Mutations in a nanobody designed against PHLDB1

The target was human Pleckstrin homology-like domain family B member 1 (PHLDB1).

Target sequence: SKVCRGYLVKMGGKIKSWKKRWFVFDRLKRTLSYYVDKHETKLKGVIYFQAIEEVYYDHLRSAAKKRFFRFTMVTESPNPALTFCVKTHDRLYYMVAPSAEAMRIWMDVIVTGAE

Starting nanobody, numbered sequentially along the chain: EVQLVESGGGLVQPGGSLRLSCAASGFDFDFMWMSWVRQAPGKGLEWIGRIYSHGETNYNPSLKSLVTISRDNSKNTLYLQMNSLRAEDTATYYCARDSRFIRNPKTGETTQYMDVWGQGTTVTVSS

Modelled complex:
């Protein structure tokens, strides 16, 4: 689809707590933007498709990192089974979907956009 | 335990068609991206394509006219349909769970990361 909108819970950038944000995926603009709420009046951030380096399932991350990485995360996802990650050059985004179907949709649209 | 089991390989004549199956167990199949990969004798691995959870596909451009990837989430089964087969399509064909999208930020090249693999099924195209 060209546009996908919905709430996701994400780890905050500056203040490390889980925050509900309204996400807007736009294939034509090639952006994944997020706002305070569904009224889309206060933009909180933009992820450009070309900046996306990785997308993966949070609950599978330790298998991929057993050799080279240590994690020192102070806050665990409230629902790892519904959490996916989007990595850019300067940030790792943790996003919790409201349902399994929502997670499948968001991961599919984000990756197909970034390709 | 997480398993992928391919079937449907065998001997086929040039110009023929073949459908491979991959039975998945031990994980939530309809949640996961899946890929097919092949390896011709004496050659490296060649990625065939990926299917996303809602059925959209992305194919290796050199193979897209030859193959169709599909899935039946109700049966936890991944399929590879191959048509107009040629001798160079002789290979072991693997299904794999595709768990991570990776792009090299310097070159733009994508890398596939597959964390679970089947044992493969062999297709031989010969008269």
């Amino acid at each position: 689809s060209k546009v996908c909108r919905g709430y996701l819970v994400k780890m905050g950038g500056k203040i490390k707590s889980w925050k509900k944000r309204w996400f807007v995926f736009d294939r034509l603009k090639r952006t994944l933007s997020y706002y305070v709420d569904k009224h889309e009046t206060k933009l909180k951030g933009v992820i450009y498709f070309q900046a996306i380096e990785e997308v993966y399932y949070d609950h599978l991350r330790s298998a991929a990192k057993k050799r080279f990485f240590r994690f020192t995360m102070v806050t665990e996802s409230p629902n790892p089974a519904l959490t996916f990650c989007v990595k850019t050059h300067d940030r790792l985004y943790y996003m919790v979907a409201p349902s399994a179907e929502a997670m499948r949709i968001w991961m599919d649209v984000i990756v197909t956009g970034a390709e | 335990e997480v398993q992928l089991v391919e079937s449907g390989g065998g001997l086929v004549q040039p110009g023929g068609s073949l459908r491979l199956s991959c039975a998945a167990s031990g994980f939530d199949f309809d949640f996961m991206w899946m890929s097919w990969v092949r390896q011709a004798p004496g050659k490296g691995l060649e990625w065939i394509g990926r299917i996303y959870s809602h059925g959209e596909t992305n194919y290796n451009p050199s193979l897209k006219s030859l193959v169709t990837i599909s899935r039946d989430n109700s049966k936890n089964t991944l399929y590879l349909q191959m048509n107009s087969l040629r001798a160079e399509d002789t290979a072991t064909y693997y299904c794999a769970r595709d768990s991570r999208f990776i792009r090299n930020p310097k070159t733009g090249e994508t890398t596939q990361y597959m964390d679970v693999w089947g044992q493969g099924t062999t297709v031989t195209v010969s008269s």

All structures and binding outcomes here were predicted by a computer model, and none was measured.

Step 1. Serine 99 in the nanobody's CDR3 was mutated to valine. The serine had only grazed target Val55, Tyr56, Tyr57 and Leu60. Predicted binding improved, and this variant became the baseline. Val99 packed against target Tyr57 and Leu60, so a small hydrophobic side chain probably suited this patch better than a hydroxyl did.

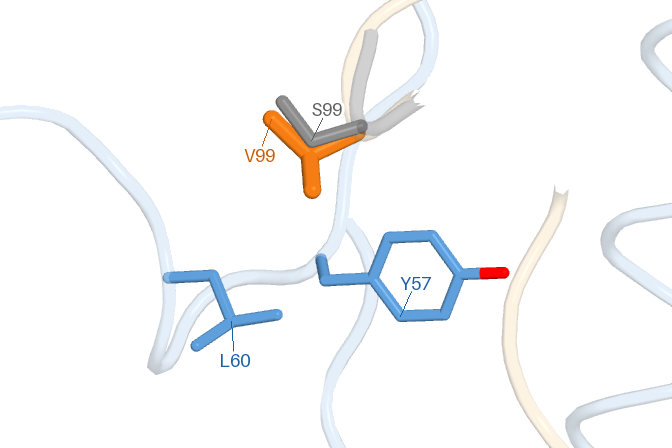
Serine 99 to valine beside target Tyr57 and Leu60, with the old side chain in gray, the new one in orange and target residues in blue. These views use one predicted model apiece and draw its polar contacts as dashes; the discussion ignores those that don't recur across predictions.

Step 2. Two CDR2 mutations came together, serine 53 to asparagine and asparagine 58 to histidine. Ser53 had rested on target Arg104 and hydrogen-bonded to Asp108, while Asn58 had hydrogen-bonded to target Glu115. Predicted binding was essentially unchanged, so the baseline stayed. Asn53 kept the bonds to Asp108, and His58 touched Glu115 without bonding to it. Binder Asp30 lost a salt bridge to Arg104, but the preserved contacts were apparently enough.

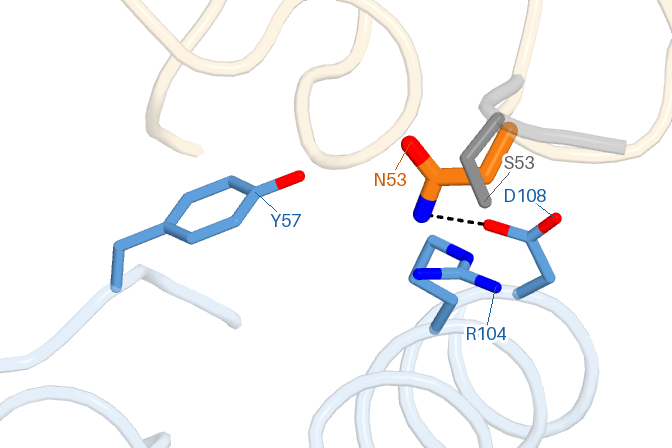
Serine 53 to asparagine, with target Tyr57, Arg104 and Asp108.

Step 3. In CDR3, phenylalanine 101 went to isoleucine and isoleucine 102 to alanine. Phe101 had lain against target Glu54, Val55, Val111, Ala114 and Glu115, pairing its backbone with that of Val55. Ile102 had touched Glu54. The mutations were predicted to destabilize the complex severely and were dropped. The model could not place this variant reliably, so its contacts were unknown. Shrinking both side chains may have removed packing that bridged a target strand and helix.

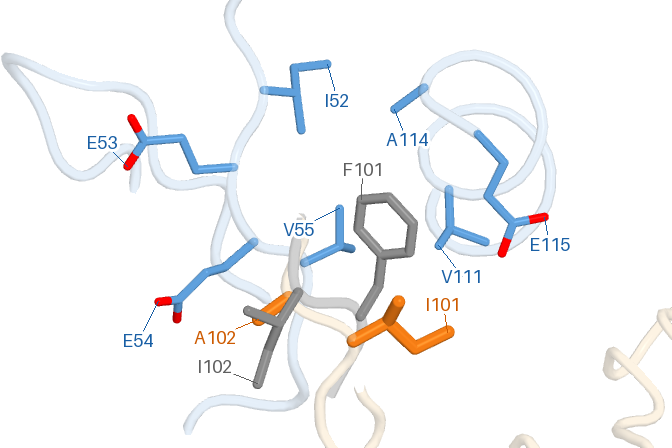
Phenylalanine 101 to isoleucine and isoleucine 102 to alanine, with target residues including Glu54, Val55, Val111 and Ala114.

Step 4. Serine 53 to asparagine was tried alone, at the CDR2 position facing target Arg104 and Asp108. The variant was about level with the baseline and was not kept. Asn53 preserved the hydrogen bonds to Asp108 and added packing there, while binder Asp30 again lost its salt bridge to Arg104. Either small polar residue seemed able to satisfy the aspartate.

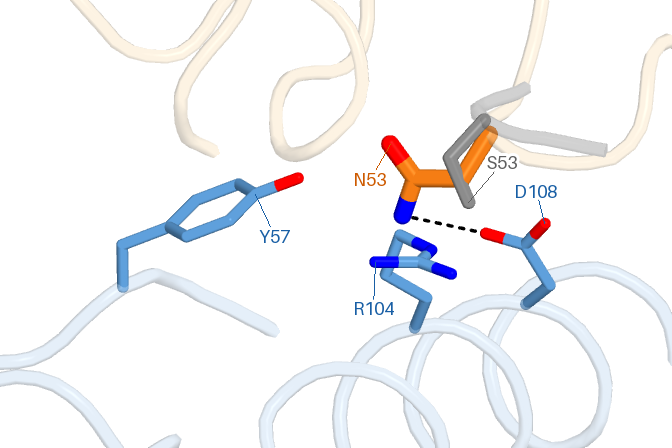
Serine 53 to asparagine as a single mutation, near target Tyr57, Arg104 and Asp108.

Step 5. Serine 53 to threonine was paired with histidine 54 to tyrosine. Both CDR2 residues had hydrogen-bonded to target Asp108 and touched Arg104, and His54 had also reached target Ile105. Predicted binding improved greatly, making this the new baseline. Thr53 kept the bonds to Asp108 and also packed against it. Tyr54 lay along Arg104 and Ile105, losing the side-chain bond to Asp108 but forming one to target Glu101. The extra methyl and larger ring may have fitted the helix more closely, though their contributions could not be separated.

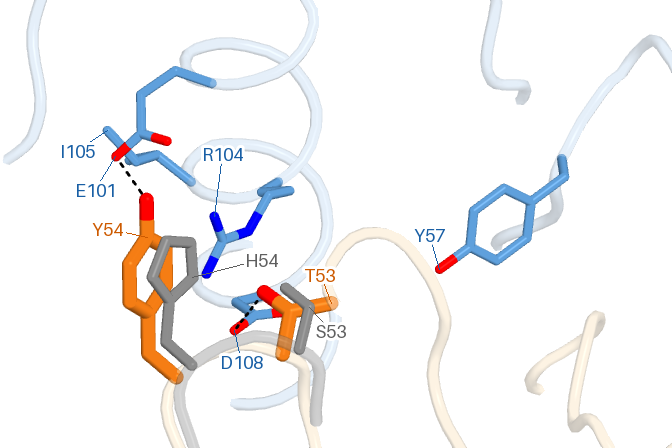
Serine 53 to threonine and histidine 54 to tyrosine, with target Tyr57, Glu101, Arg104, Ile105 and Asp108.

Step 6. Each CDR received a mutation: phenylalanine 31 to leucine, glutamate 56 to serine and arginine 103 to lysine. Phe31 had contacted target Tyr57, Ala100, Met103 and Arg104, and Glu56 had touched target Thr112. Arg103 had hydrogen-bonded to the target backbone at Phe49, Ile52, Glu53 and Ala114. The combination was predicted to strengthen binding and was carried forward. Leu31 kept a backbone bond to Tyr57 and the packing on Met103, Ser56 hardly reached Thr112, and Lys103 reproduced the arginine's bonds. Binder Thr53 also gained hydrogen bonds to Arg104. The smaller side chains perhaps let CDR2 settle against the helix, but no single mutation could be credited.

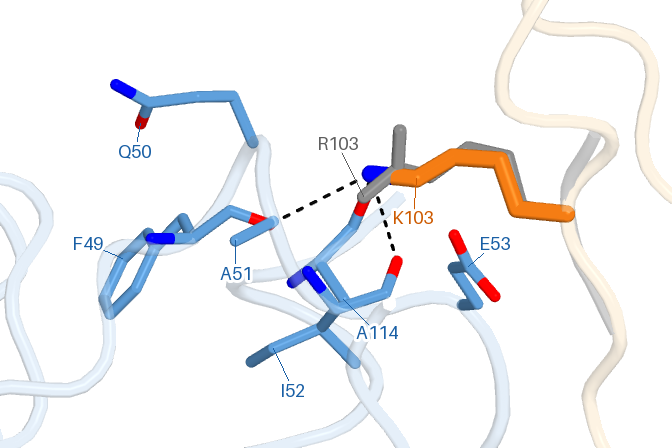
Arginine 103 to lysine, with target Phe49 through Glu53 and Ala114.

Step 7. In CDR1, leucine 31 was changed to valine and methionine 32 to serine. Leu31 had packed against target Met103, and Met32 against target Tyr57 and Leu60. Predicted binding was sharply reduced, and the baseline stood. Val31 now contacted target Glu101 and Arg104, while Ser32 made only glancing contact. Binder residues 31 and 33 both lost their backbone bonds to Tyr57, suggesting that the loop needed more hydrophobic bulk to stay in position.

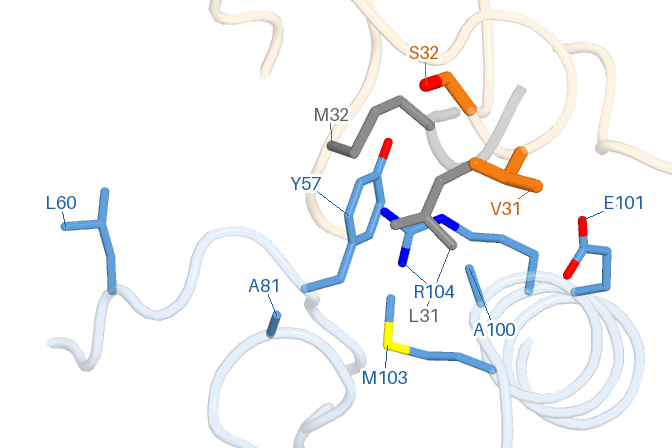
Leucine 31 to valine and methionine 32 to serine, with target residues including Tyr57, Leu60, Met103 and Arg104.

Step 8. Threonine 53 to arginine in CDR2 was combined with arginine 100 to lysine in CDR3. Thr53 had bonded to target Arg104 and Asp108, while Arg100 had formed a salt bridge with target Glu54 and leaned on Tyr56. The variant was far inferior by the score and was discarded. Arg53 gained a salt bridge to target Glu101, but lost the side-chain bond to Asp108 and brought its positive charge close to Arg104. Since Lys100 retained its predecessor's contacts, position 53 was the likelier cause.

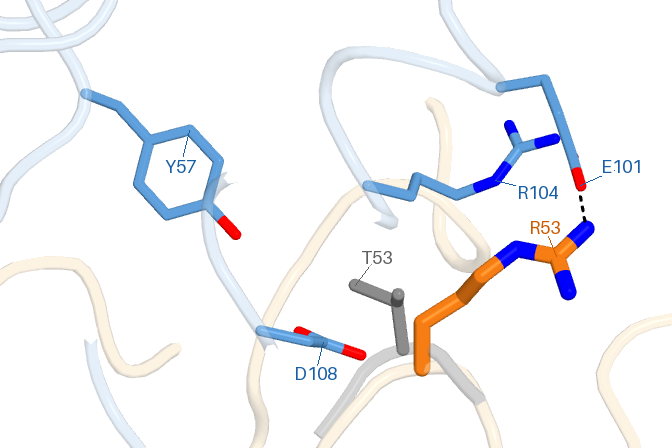
Threonine 53 to arginine, with target Tyr57, Glu101, Arg104 and Asp108.

Step 9. Proline 105 in CDR3, which had rested against target Glu53, was mutated to histidine. Predicted binding hardly moved, and proline was retained. His105 touched target Ala51 and Glu53 and bonded to the backbone of Gln50 and Ile52. However, binder Lys103 lost its bonds to target Phe49 and Ile52, so the gains and losses may have cancelled.

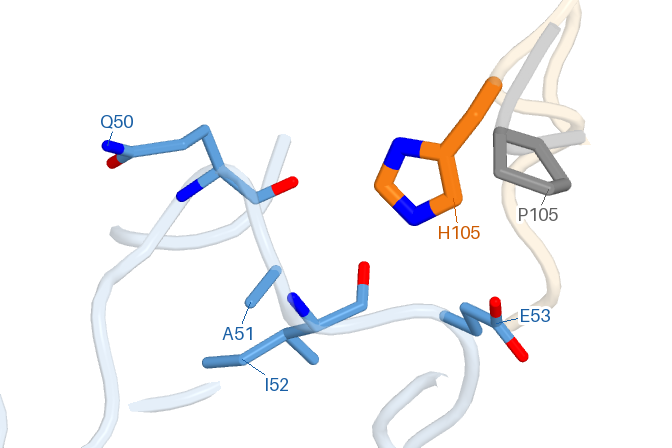
Proline 105 to histidine, with target Gln50, Ala51, Ile52 and Glu53.

Step 10. Methionine 32 to phenylalanine in CDR1 accompanied arginine 100 to lysine in CDR3. Met32 had contacted target Tyr57 and Leu60, and Arg100 had contacted target Glu54 and Tyr56. The pair was predicted to stabilize the complex slightly and entered the baseline. Phe32 packed against target Tyr57 and His59, while Lys100 kept the salt bridge to Glu54 and added packing on it. Either the aromatic ring or the lysine's fit could have supplied the small gain.

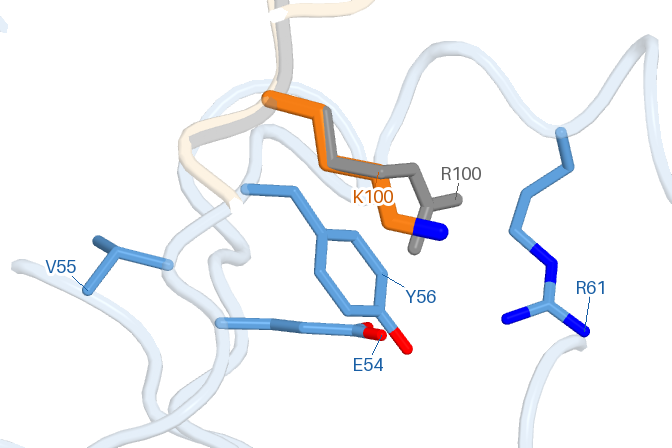
Arginine 100 to lysine, with target Glu54, Val55, Tyr56 and Arg61.

Step 11. Proline 105, still against target Glu53, was changed to threonine. This left predicted binding about the same, and the mutation was not adopted. Thr105 also touched Glu53, although binder Lys103 lost its bonds to target Phe49 and Ile52. The proline ring therefore seemed dispensable.

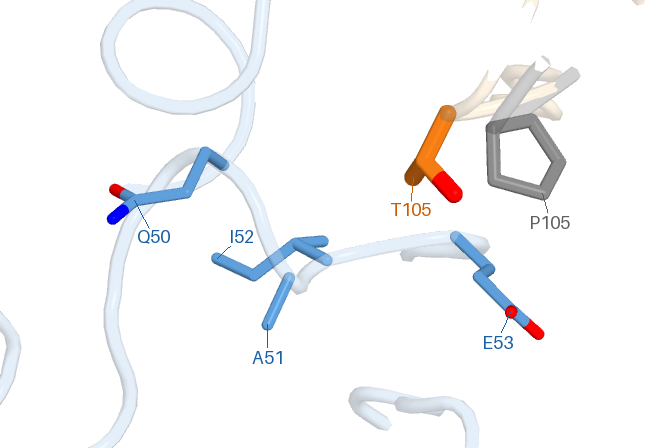
Proline 105 to threonine, with target Gln50, Ala51, Ile52 and Glu53.

Step 12. Asparagine 58 to histidine was tested alone, replacing a CDR2 residue that had hydrogen-bonded to target Glu115. No clear change in binding was predicted, and the baseline remained. His58 packed against Glu115 without the bond. That bond may have mattered little because binder Arg50 and Tyr52 also engaged this glutamate.

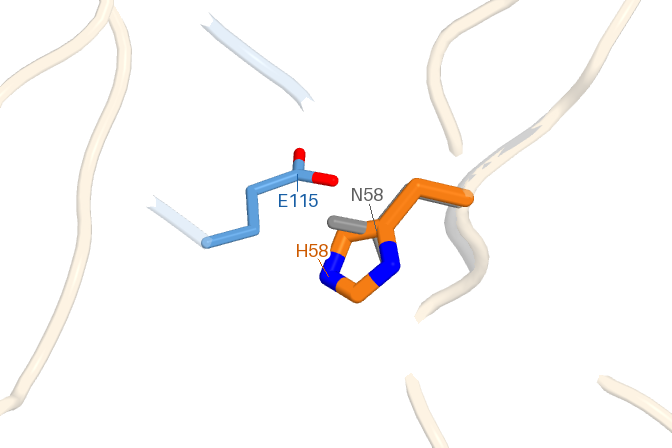
Asparagine 58 to histidine, with target Glu115.

Step 13. Tyrosine 52 in CDR2 was mutated to histidine. Its ring had covered target Asp108, Val111 and Thr112, and it had hydrogen-bonded to Glu115. The two variants were comparable by the score, so tyrosine stayed. His52 no longer packed on Thr112 but kept the other contacts, suggesting that a smaller polar ring could do much the same job.

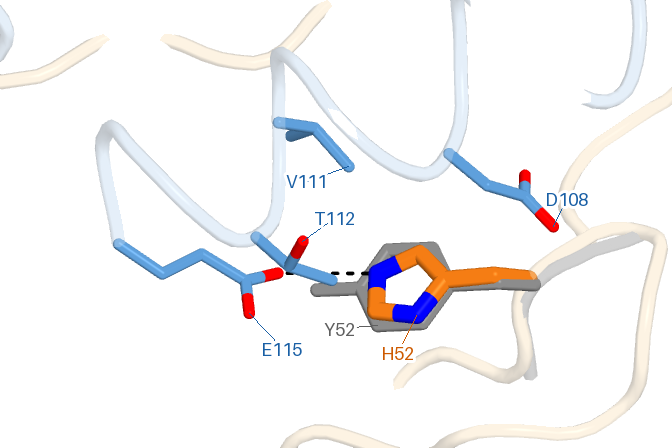
Tyrosine 52 to histidine, with target Asp108, Val111, Thr112 and Glu115.

Step 14. Threonine 53 to tryptophan was paired with lysine 100 to arginine. Thr53 had bonded to target Arg104 and Asp108, and Lys100 had engaged target Glu54 and Tyr56. These mutations were predicted to weaken binding greatly and were rejected. Trp53 still touched the helix, but lost the bonds to Arg104 and the side-chain bond to Asp108. Binder Leu31 also lost its hold on target Tyr57, Ala100 and Met103. Arg100 kept the salt bridge and had been tolerated in earlier baselines, so the bulky indole was probably responsible.

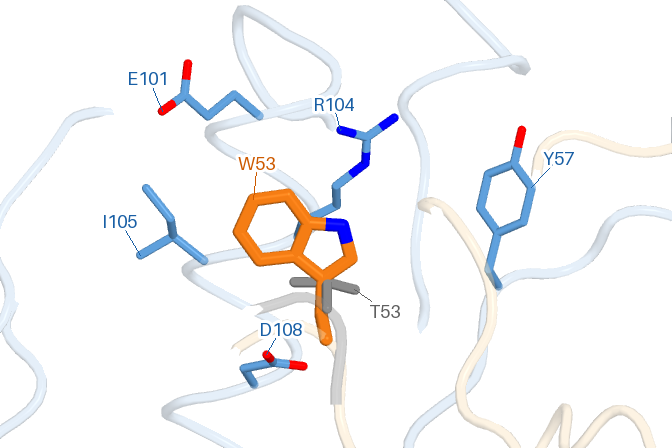
Threonine 53 to tryptophan, with target Tyr57, Glu101, Arg104, Ile105 and Asp108.

The best design was the one from step 10, with predicted binding far above that of the start and a confidently modelled interface. It carried Leu31, Phe32, Thr53, Tyr54, Ser56, Val99, Lys100 and Lys103 in place of the starting residues.

Final nanobody: EVQLVESGGGLVQPGGSLRLSCAASGFDFDLFWMSWVRQAPGKGLEWIGRIYTYGSTNYNPSLKSLVTISRDNSKNTLYLQMNSLRAEDTATYYCARDVKFIKNPKTGETTQYMDVWGQGTTVTVSS

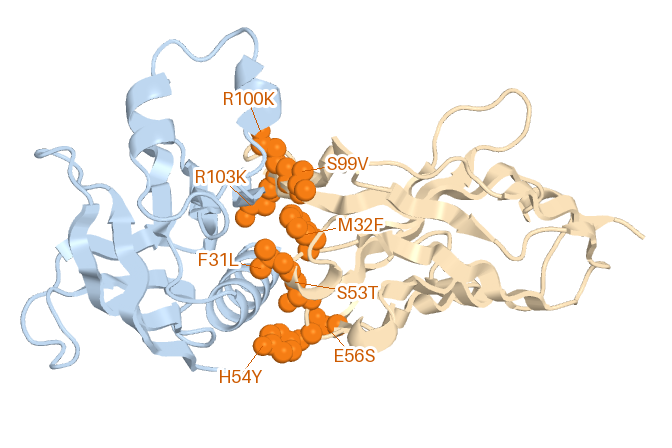
The final complex, with the target in pale blue, the binder in pale orange and side chains that differ from the start as orange spheres.

Against the target helix bearing Arg104 and Asp108, the predictions favored a small hydrogen-bonding residue at binder position 53 beside an aromatic at 54, with threonine and tyrosine the best pair tried. Around target Tyr57, they favored hydrophobic residues at binder positions 31, 32 and 99. Binder Trp33, which was never varied, and Phe101 both spanned target Val55 and Val111 and appeared to form the core.

Either lysine or arginine served at binder position 100, opposite target Glu54, and at 103, against the target backbone. Binder Arg50 and a polar ring at 52 engaged target Glu115, while positions 58 and 105 tolerated the substitutions tried. The changes to avoid, each seen only in a double mutant, were a bulky residue at 53, smaller side chains replacing Leu31 and Met32, and trimming Phe101 together with Ile102.